Antibody substitutions against a 2Fe-2S domain protein

The target is a 2Fe-2S iron-sulfur cluster binding domain-containing protein from Eubacteriales: MNDYRITDGATGEAFLCHSDENLLAAMRRSGKGPIKTGCFGGGCGVCKVRISDGRYHVFKKMSRAHISPEEEEQSIVLACCVKPLSNITLIKA

The starting antibody Fv, numbered sequentially along its heavy (H:) and light (L:) chains, is: VH: EVQLVESGGGLVQPGGSLRLSCAASGFTISKSRMHWVRQAPGKGLEWVASILLVSGRTSYADSVKGRFTISADTSKNTAYLQMNSLRAEDTAVYYCARQIVMDDDGIVDPNRALLYWGQGTLVTVSS VL: DIQMTQSPSSLSASVGDRVTITCRASQSIFRRLAWYQQKPGKAPKLLIYSATRLQSGVPSRFSGSRSGTDFTLTISSLQPEDFATYYCQQFWTGPLTFGQGTKVEIK

The predicted pose of the binder on its target:
Amino acid sequence: MNDYRITDGATGEAFLCHSDENLLAAMRRSGKGPIKTGCFGGGCGVCKVRISDGRYHVFKKMSRAHISPEEEEQSIVLACCVKPLSNITLIKA
Amino acid sequence: EVQLVESGGGLVQPGGSLRLSCAASGFTISKSRMHWVRQAPGKGLEWVASILLVSGRTSYADSVKGRFTISADTSKNTAYLQMNSLRAEDTAVYYCARQIVMDDDGIVDPNRALLYWGQGTLVTVSS
Amino acid sequence: DIQMTQSPSSLSASVGDRVTITCRASQSIFRRLAWYQQKPGKAPKLLIYSATRLQSGVPSRFSGSRSGTDFTLTISSLQPEDFATYYCQQFWTGPLTFGQGTKVEIK
């Protein structure tokens, strides 16, 4: 199991995310990152982040009600649907 | 082996139309953002248009909006650039280029750039 | 739109010289910057992506660096096959934009 360093690109704040853990779960567990509150499970669209650097796996289909094609093109994701494959830098979308 | 082959260039009068093709082999274009980039004689590179195949979302440079249309046909593994209302300043070599967006396993690397390029097709717009 | 200002427009150097080309983005693009090499009559070739990462198969004498919105391509020891035109390109936000190019000529 690998741990990756996730950095909030706006603040420089960093936290660990396990390779089998989604980014939202890591934020909630650490209390760090651009999503300070939000719904568990990703159905409400509040966990939008833009990935500015790093590789990731979209392991769960993201609803078009929350992620438009234009947003997807800009690497905007729902943090609950994404697991890291490298160190990640992200910003609140 | 990944290969991109452009075709459809030629000589055309101002106000005319051309359709460029970019035939891809060695990969399926469905997981890519395909681009057209042009270079006028003796000048630099200018991005023209892109299409994100997973969504069909298109983007255009301001210089070509309303005149050019990028499209793709995944069954033929080919991207297209329809060029209408051509002007002398559209004279250039037109390259197609591939940006990998998501691999077969759903892995995304948003920092990838234009790795694969065709050899280009010349479009000359003159009276 | 994001402007990419590349300098110098041209330079002459001798084999073995250290060559530095710079590119400035008009706003933050994070690490969404690439460097390309283009020889006459050929398509561009990707050298550097993610501002600093060397593309597979590219000689290690090429390197990229970033400081804020300032980006640098360095050739540590210029070889005869390195004279070409070099372009930076941002791909953070559309429309995608290239720098105007830097022609490197061998003295």

All structures and binding effects here are computed rather than measured, and may be mistaken.

The first mutant, H:I107L with H:P110Y, is predicted to bind much more weakly than the starting design. In CDR-H3, H:Ile107 originally rests against target Leu85 and H:Pro110 against target Tyr56. The mutant cannot be placed reliably on the target, so its contacts are unknown. Losing proline's rigidity could disturb the loop, but either substitution may be responsible.

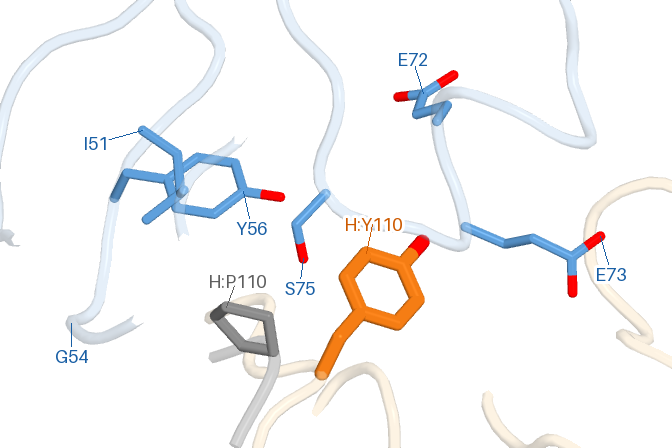
H:P110Y near target Tyr56 and Ser75, with the old side chain gray, the new one orange and target residues blue. Only one of the repeated predictions is pictured each time, with dashes for its possible hydrogen bonds; some don't hold up in repeat predictions, and the text doesn't count them.

With H:L52F and H:G106R, predicted affinity rises sharply. In CDR-H2, leucine touches target Glu73, whereas phenylalanine touches Glu72. In CDR-H3, arginine keeps glycine's backbone hydrogen bond to target Val58, adds another bond to that backbone and packs against the residue. Elsewhere, H:Arg57 gains a salt bridge to target Glu73, while H:Asn111 and L:Arg32 gain hydrogen bonds. The pair, whose shares cannot be separated here, is carried forward as the current lead.

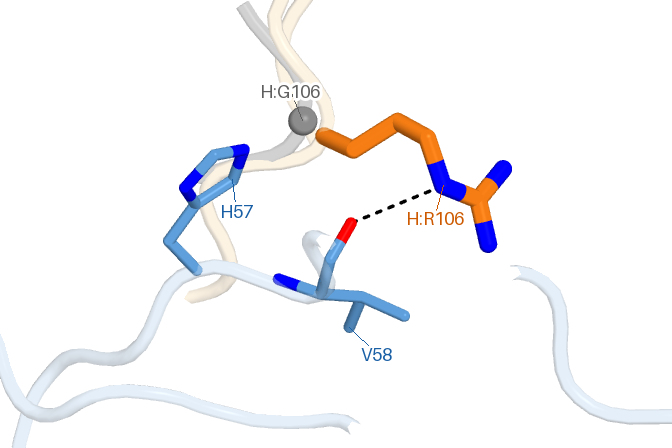
H:G106R beside target His57 and Val58.

Combining H:V108I and L:R53Y is computed to be strongly unfavorable. Like valine, H:Ile108 packs on target Tyr56 and bonds to it backbone to backbone, and it also reaches target Val58. L:53, in CDR-L2, makes no lasting contact as either residue. These contacts do not explain the loss, and the current lead stays.

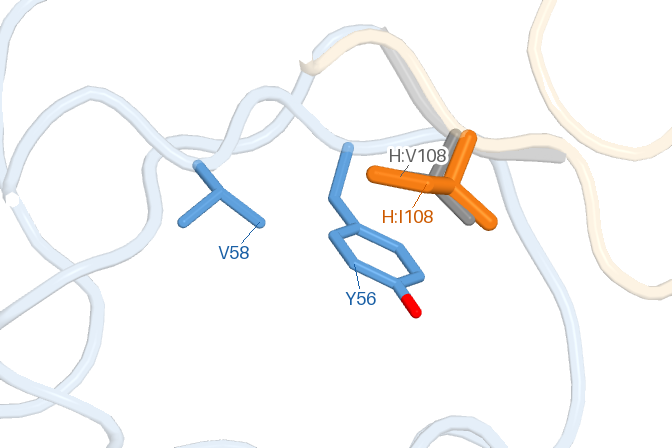
H:V108I with target Tyr56 and Val58.

Computed binding goes down with L:R32N in CDR-L1. The arginine hydrogen-bonds to the backbone of target Ile51 and Ser52, despite lying near the like-charged target Arg50. Asparagine keeps only the Ser52 bond. H:Pro110 gains contact with target Ile51, but H:Arg106 and H:Asn111 each lose a hydrogen bond. Arginine's reach seems to outweigh any repulsion, and it is retained.

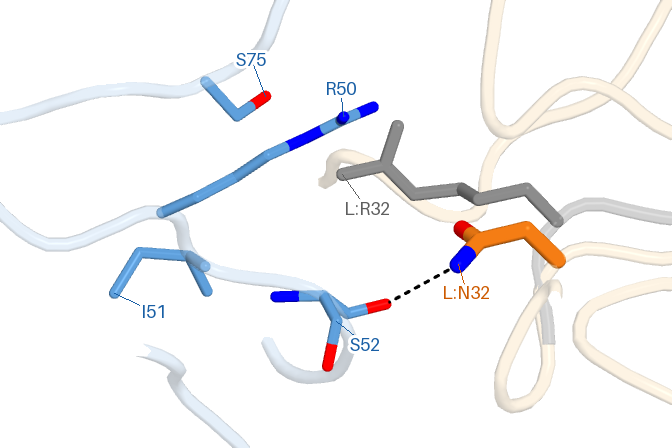
L:R32N among target Arg50, Ile51, Ser52 and Ser75.

L:T93S leaves predicted affinity about the same. Neither threonine nor serine makes a persistent target contact from this CDR-L3 position, so removing a methyl group plausibly matters little. The current lead keeps threonine.

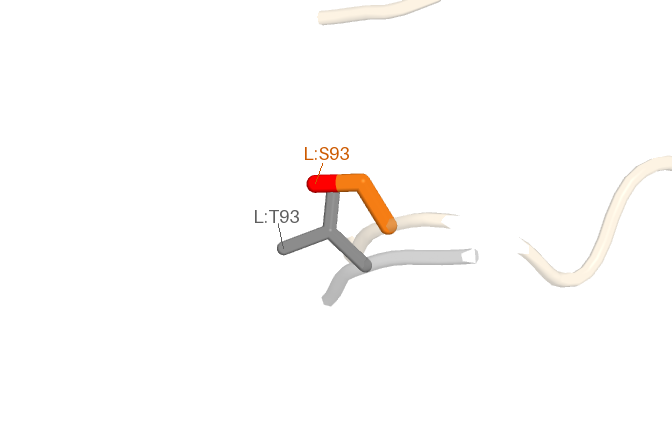
L:T93S, with no target residue near enough to draw.

The mutant carrying H:D105Y and H:R106F is predicted to bind more weakly. H:Asp105 hydrogen-bonds through its backbone to target His57, which tyrosine only grazes. H:Phe106 keeps the packing and backbone pairing with target Val58, but its ring cannot donate arginine's extra hydrogen bond. Either lost bond could matter, and neither substitution is kept.

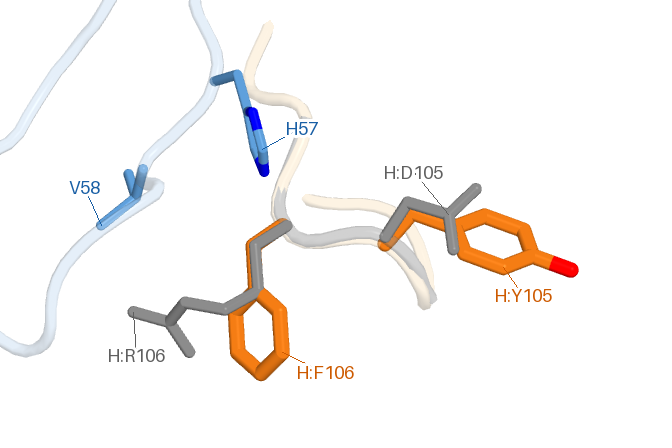
H:R106F and H:D105Y beside target His57 and Val58.

For H:N111R with L:W92Y, computed binding goes down steeply. In the current lead, H:Asn111 of CDR-H3 hydrogen-bonds to target Asp53 and the backbone of Ser52 and Gly54. L:Trp92 of CDR-L3 covers target Arg50, Ser52 and Ile91, bonding to Arg50 through its own backbone. No dependable bound structure emerges for the discarded mutant. A longer side chain might crowd the first site, or a smaller ring underfill the second.

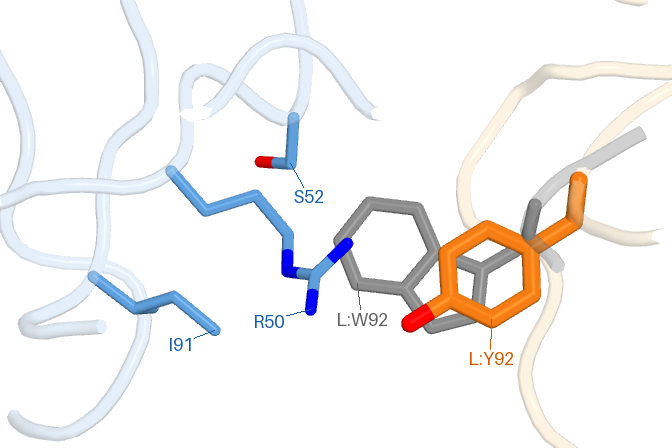
L:W92Y with target Arg50, Ser52 and Ile91.

Predicted affinity falls with H:V54R and H:N111D. In CDR-H2, arginine turns valine's glancing contact with target Glu72 into a salt bridge. H:Asp111, however, puts a negative charge beside target Asp53 and keeps only the Gly54 hydrogen bond, while H:Asp105 loses its bond to target His57. Repulsion and lost bonds probably outweigh the new bridge, and both substitutions are dropped.

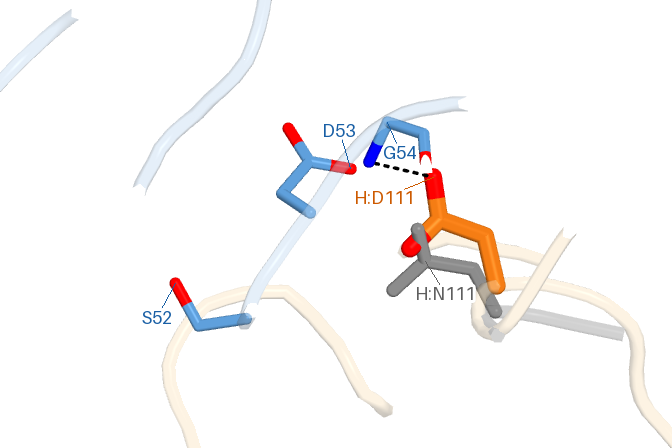
H:N111D beside target Ser52, Asp53 and Gly54.

H:I107W together with H:V108L is predicted to bind far more weakly. The original side chains lie against target Leu85 and Tyr56, respectively, and no trustworthy placement is found for the mutant. Both replacements are larger and lack beta branching, which may upset a stretch that pairs with the target's backbone. The current lead is unchanged.

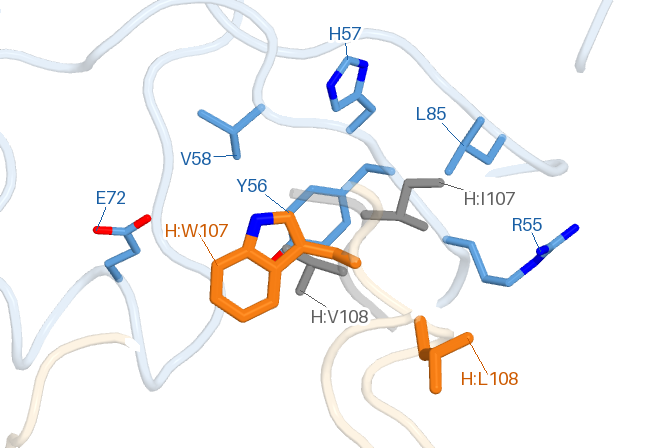
H:I107W and H:V108L near target Tyr56, Val58 and Leu85.

H:Q99R, at the base of CDR-H3, is computed to be favorable. Neither glutamine nor arginine holds a steady target contact, and L:Arg32 loses its bond to the target Ser52 backbone, so the contacts offer no explanation. An effect on loop shape or overall charge is possible. This mutant becomes the current lead.

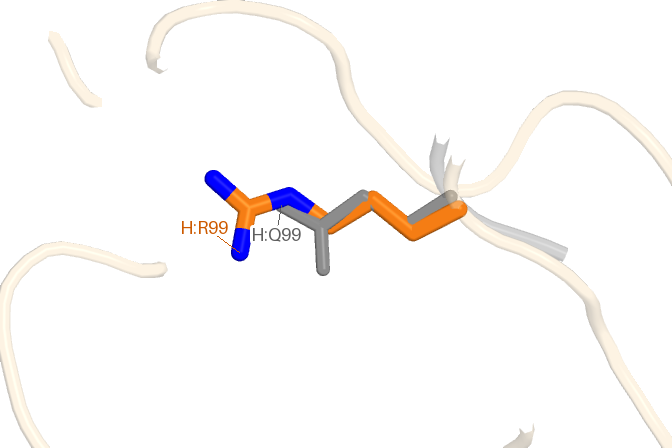
H:Q99R, with no target residue close enough to show.

With L:R32N and L:T93F, computed binding goes down. L:Arg32 now bonds to target Ser75 and the Ile51 backbone, whereas asparagine bonds only to the Ser52 backbone. L:Phe93 stays clear of the target, like threonine, and H:Arg106 loses its packing on target Val58. The result echoes L:R32N alone, and neither substitution is adopted.

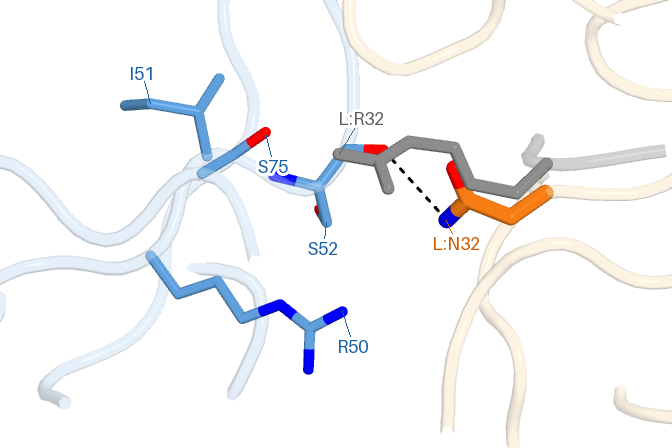
L:R32N near target Arg50, Ile51, Ser52 and Ser75.

The reversion H:R106G is predicted to bind more weakly. Glycine preserves the backbone pairing with target Val58, but gives up arginine's packing there and its additional bonds to the Val58 and Phe59 backbone. This isolates a contribution from arginine, probably through its long, hydrogen-donating side chain, and it stays.

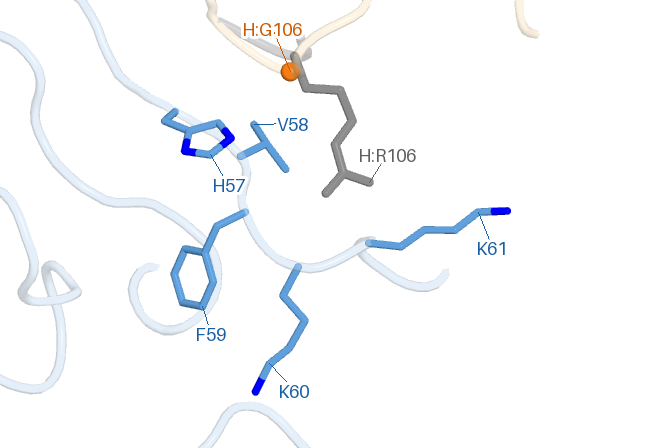
H:R106G alongside target His57, Val58 and Phe59.

When H:R106G is paired with H:P110I, predicted affinity falls sharply. Glycine again keeps only the backbone pairing. H:Ile110 retains proline's contacts with target Tyr56 and Ser75 and adds Ile51 and Ser52. Since the drop exceeds that of H:R106G alone, proline's constraint on the loop seems worth more than extra packing. The current lead stands.

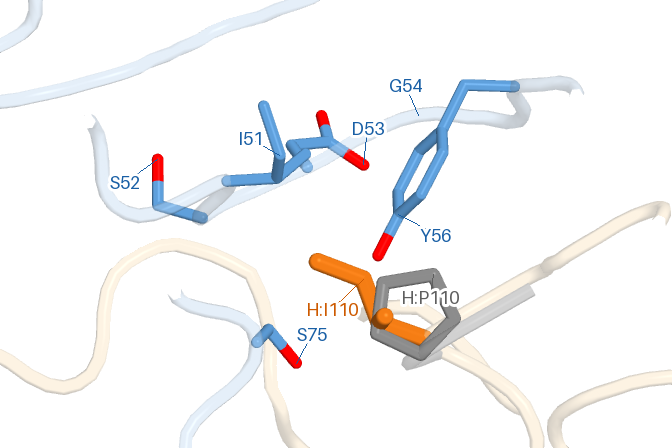
H:P110I among target Ile51, Ser52, Tyr56 and Ser75.

Computed binding goes up with H:R57N and H:D109W. In CDR-H2, arginine packs on target Pro69, Glu70 and Glu73 and forms a salt bridge with Glu70. Asparagine gives up the bridge but still touches Glu70 and hydrogen-bonds to Glu73. In CDR-H3, tryptophan extends aspartate's contact with target Arg55 to Gly54, perhaps helped by its broad ring. L:Phe30 also reaches target Gly9, and L:Arg32 regains its Ser52 bond. Neither substitution can be credited alone, and both enter the current lead.

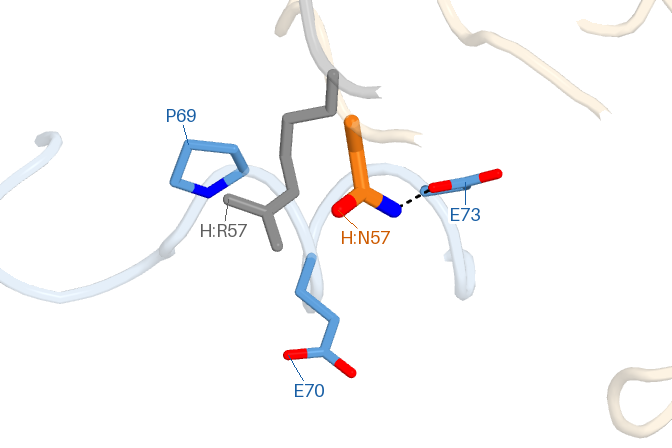
H:R57N facing target Pro69, Glu70 and Glu73.

H:R33L with H:F52R leaves computed binding essentially level. H:Arg33 of CDR-H1 and H:Phe52 both pack on target Glu73 in the current lead. Leucine only brushes it, and the new arginine skims Glu72 and Glu73 without forming a salt bridge. These contacts may be secondary, or the effects may cancel. The pair is not kept.

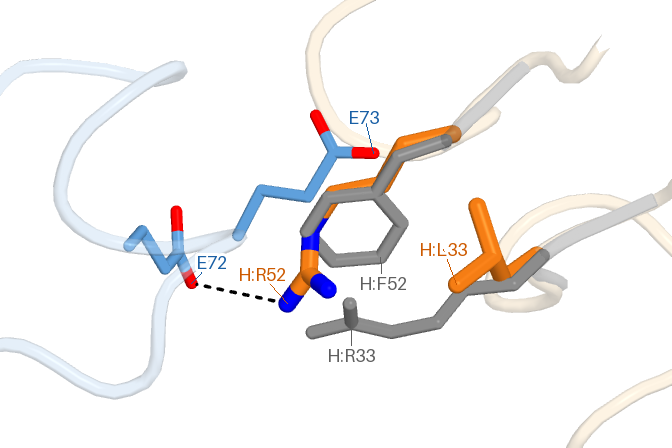
H:F52R and H:R33L near target Glu72 and Glu73.

The best design carries H:L52F, H:R57N, H:Q99R, H:G106R and H:D109W. It has a confidently modelled interface and is predicted to bind much more tightly than the start: VH: EVQLVESGGGLVQPGGSLRLSCAASGFTISKSRMHWVRQAPGKGLEWVASIFLVSGNTSYADSVKGRFTISADTSKNTAYLQMNSLRAEDTAVYYCARRIVMDDDRIVWPNRALLYWGQGTLVTVSS VL: DIQMTQSPSSLSASVGDRVTITCRASQSIFRRLAWYQQKPGKAPKLLIYSATRLQSGVPSRFSGSRSGTDFTLTISSLQPEDFATYYCQQFWTGPLTFGQGTKVEIK

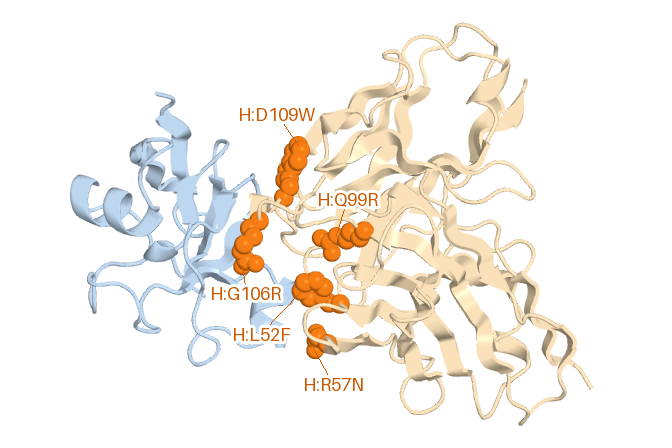
The whole final complex, with the target pale blue, the binder pale orange and side chains that differ from the start as orange spheres.

The predictions favor a CDR-H3 that pairs its backbone with the target strand at Tyr56 and Val58. They support arginine at H:106, rigid proline at H:110 and a neutral amide at H:111 beside target Asp53. The beta-branched H:Ile107 and H:Val108 appear worth keeping, although they were changed only in pairs. H:Arg99 is favored without a steady contact, and H:Asn57 and H:Trp109 are favored together.

In the light chain, the models favor the long donor L:Arg32 reaching the target backbone around Ile51. L:Trp92 and the untested L:Phe30 provide aromatic cover over target Ser52 and Ile91, and L:Arg31, also untested, forms a salt bridge with Asp53. The target's acidic helix at Glu70 to Glu73 seems more tolerant of change.

The predictions argue against shortening L:Arg32 or H:Arg106, replacing H:Pro110, and probably placing either charge at H:111. Added packing or a new salt bridge does not by itself ensure tighter predicted binding.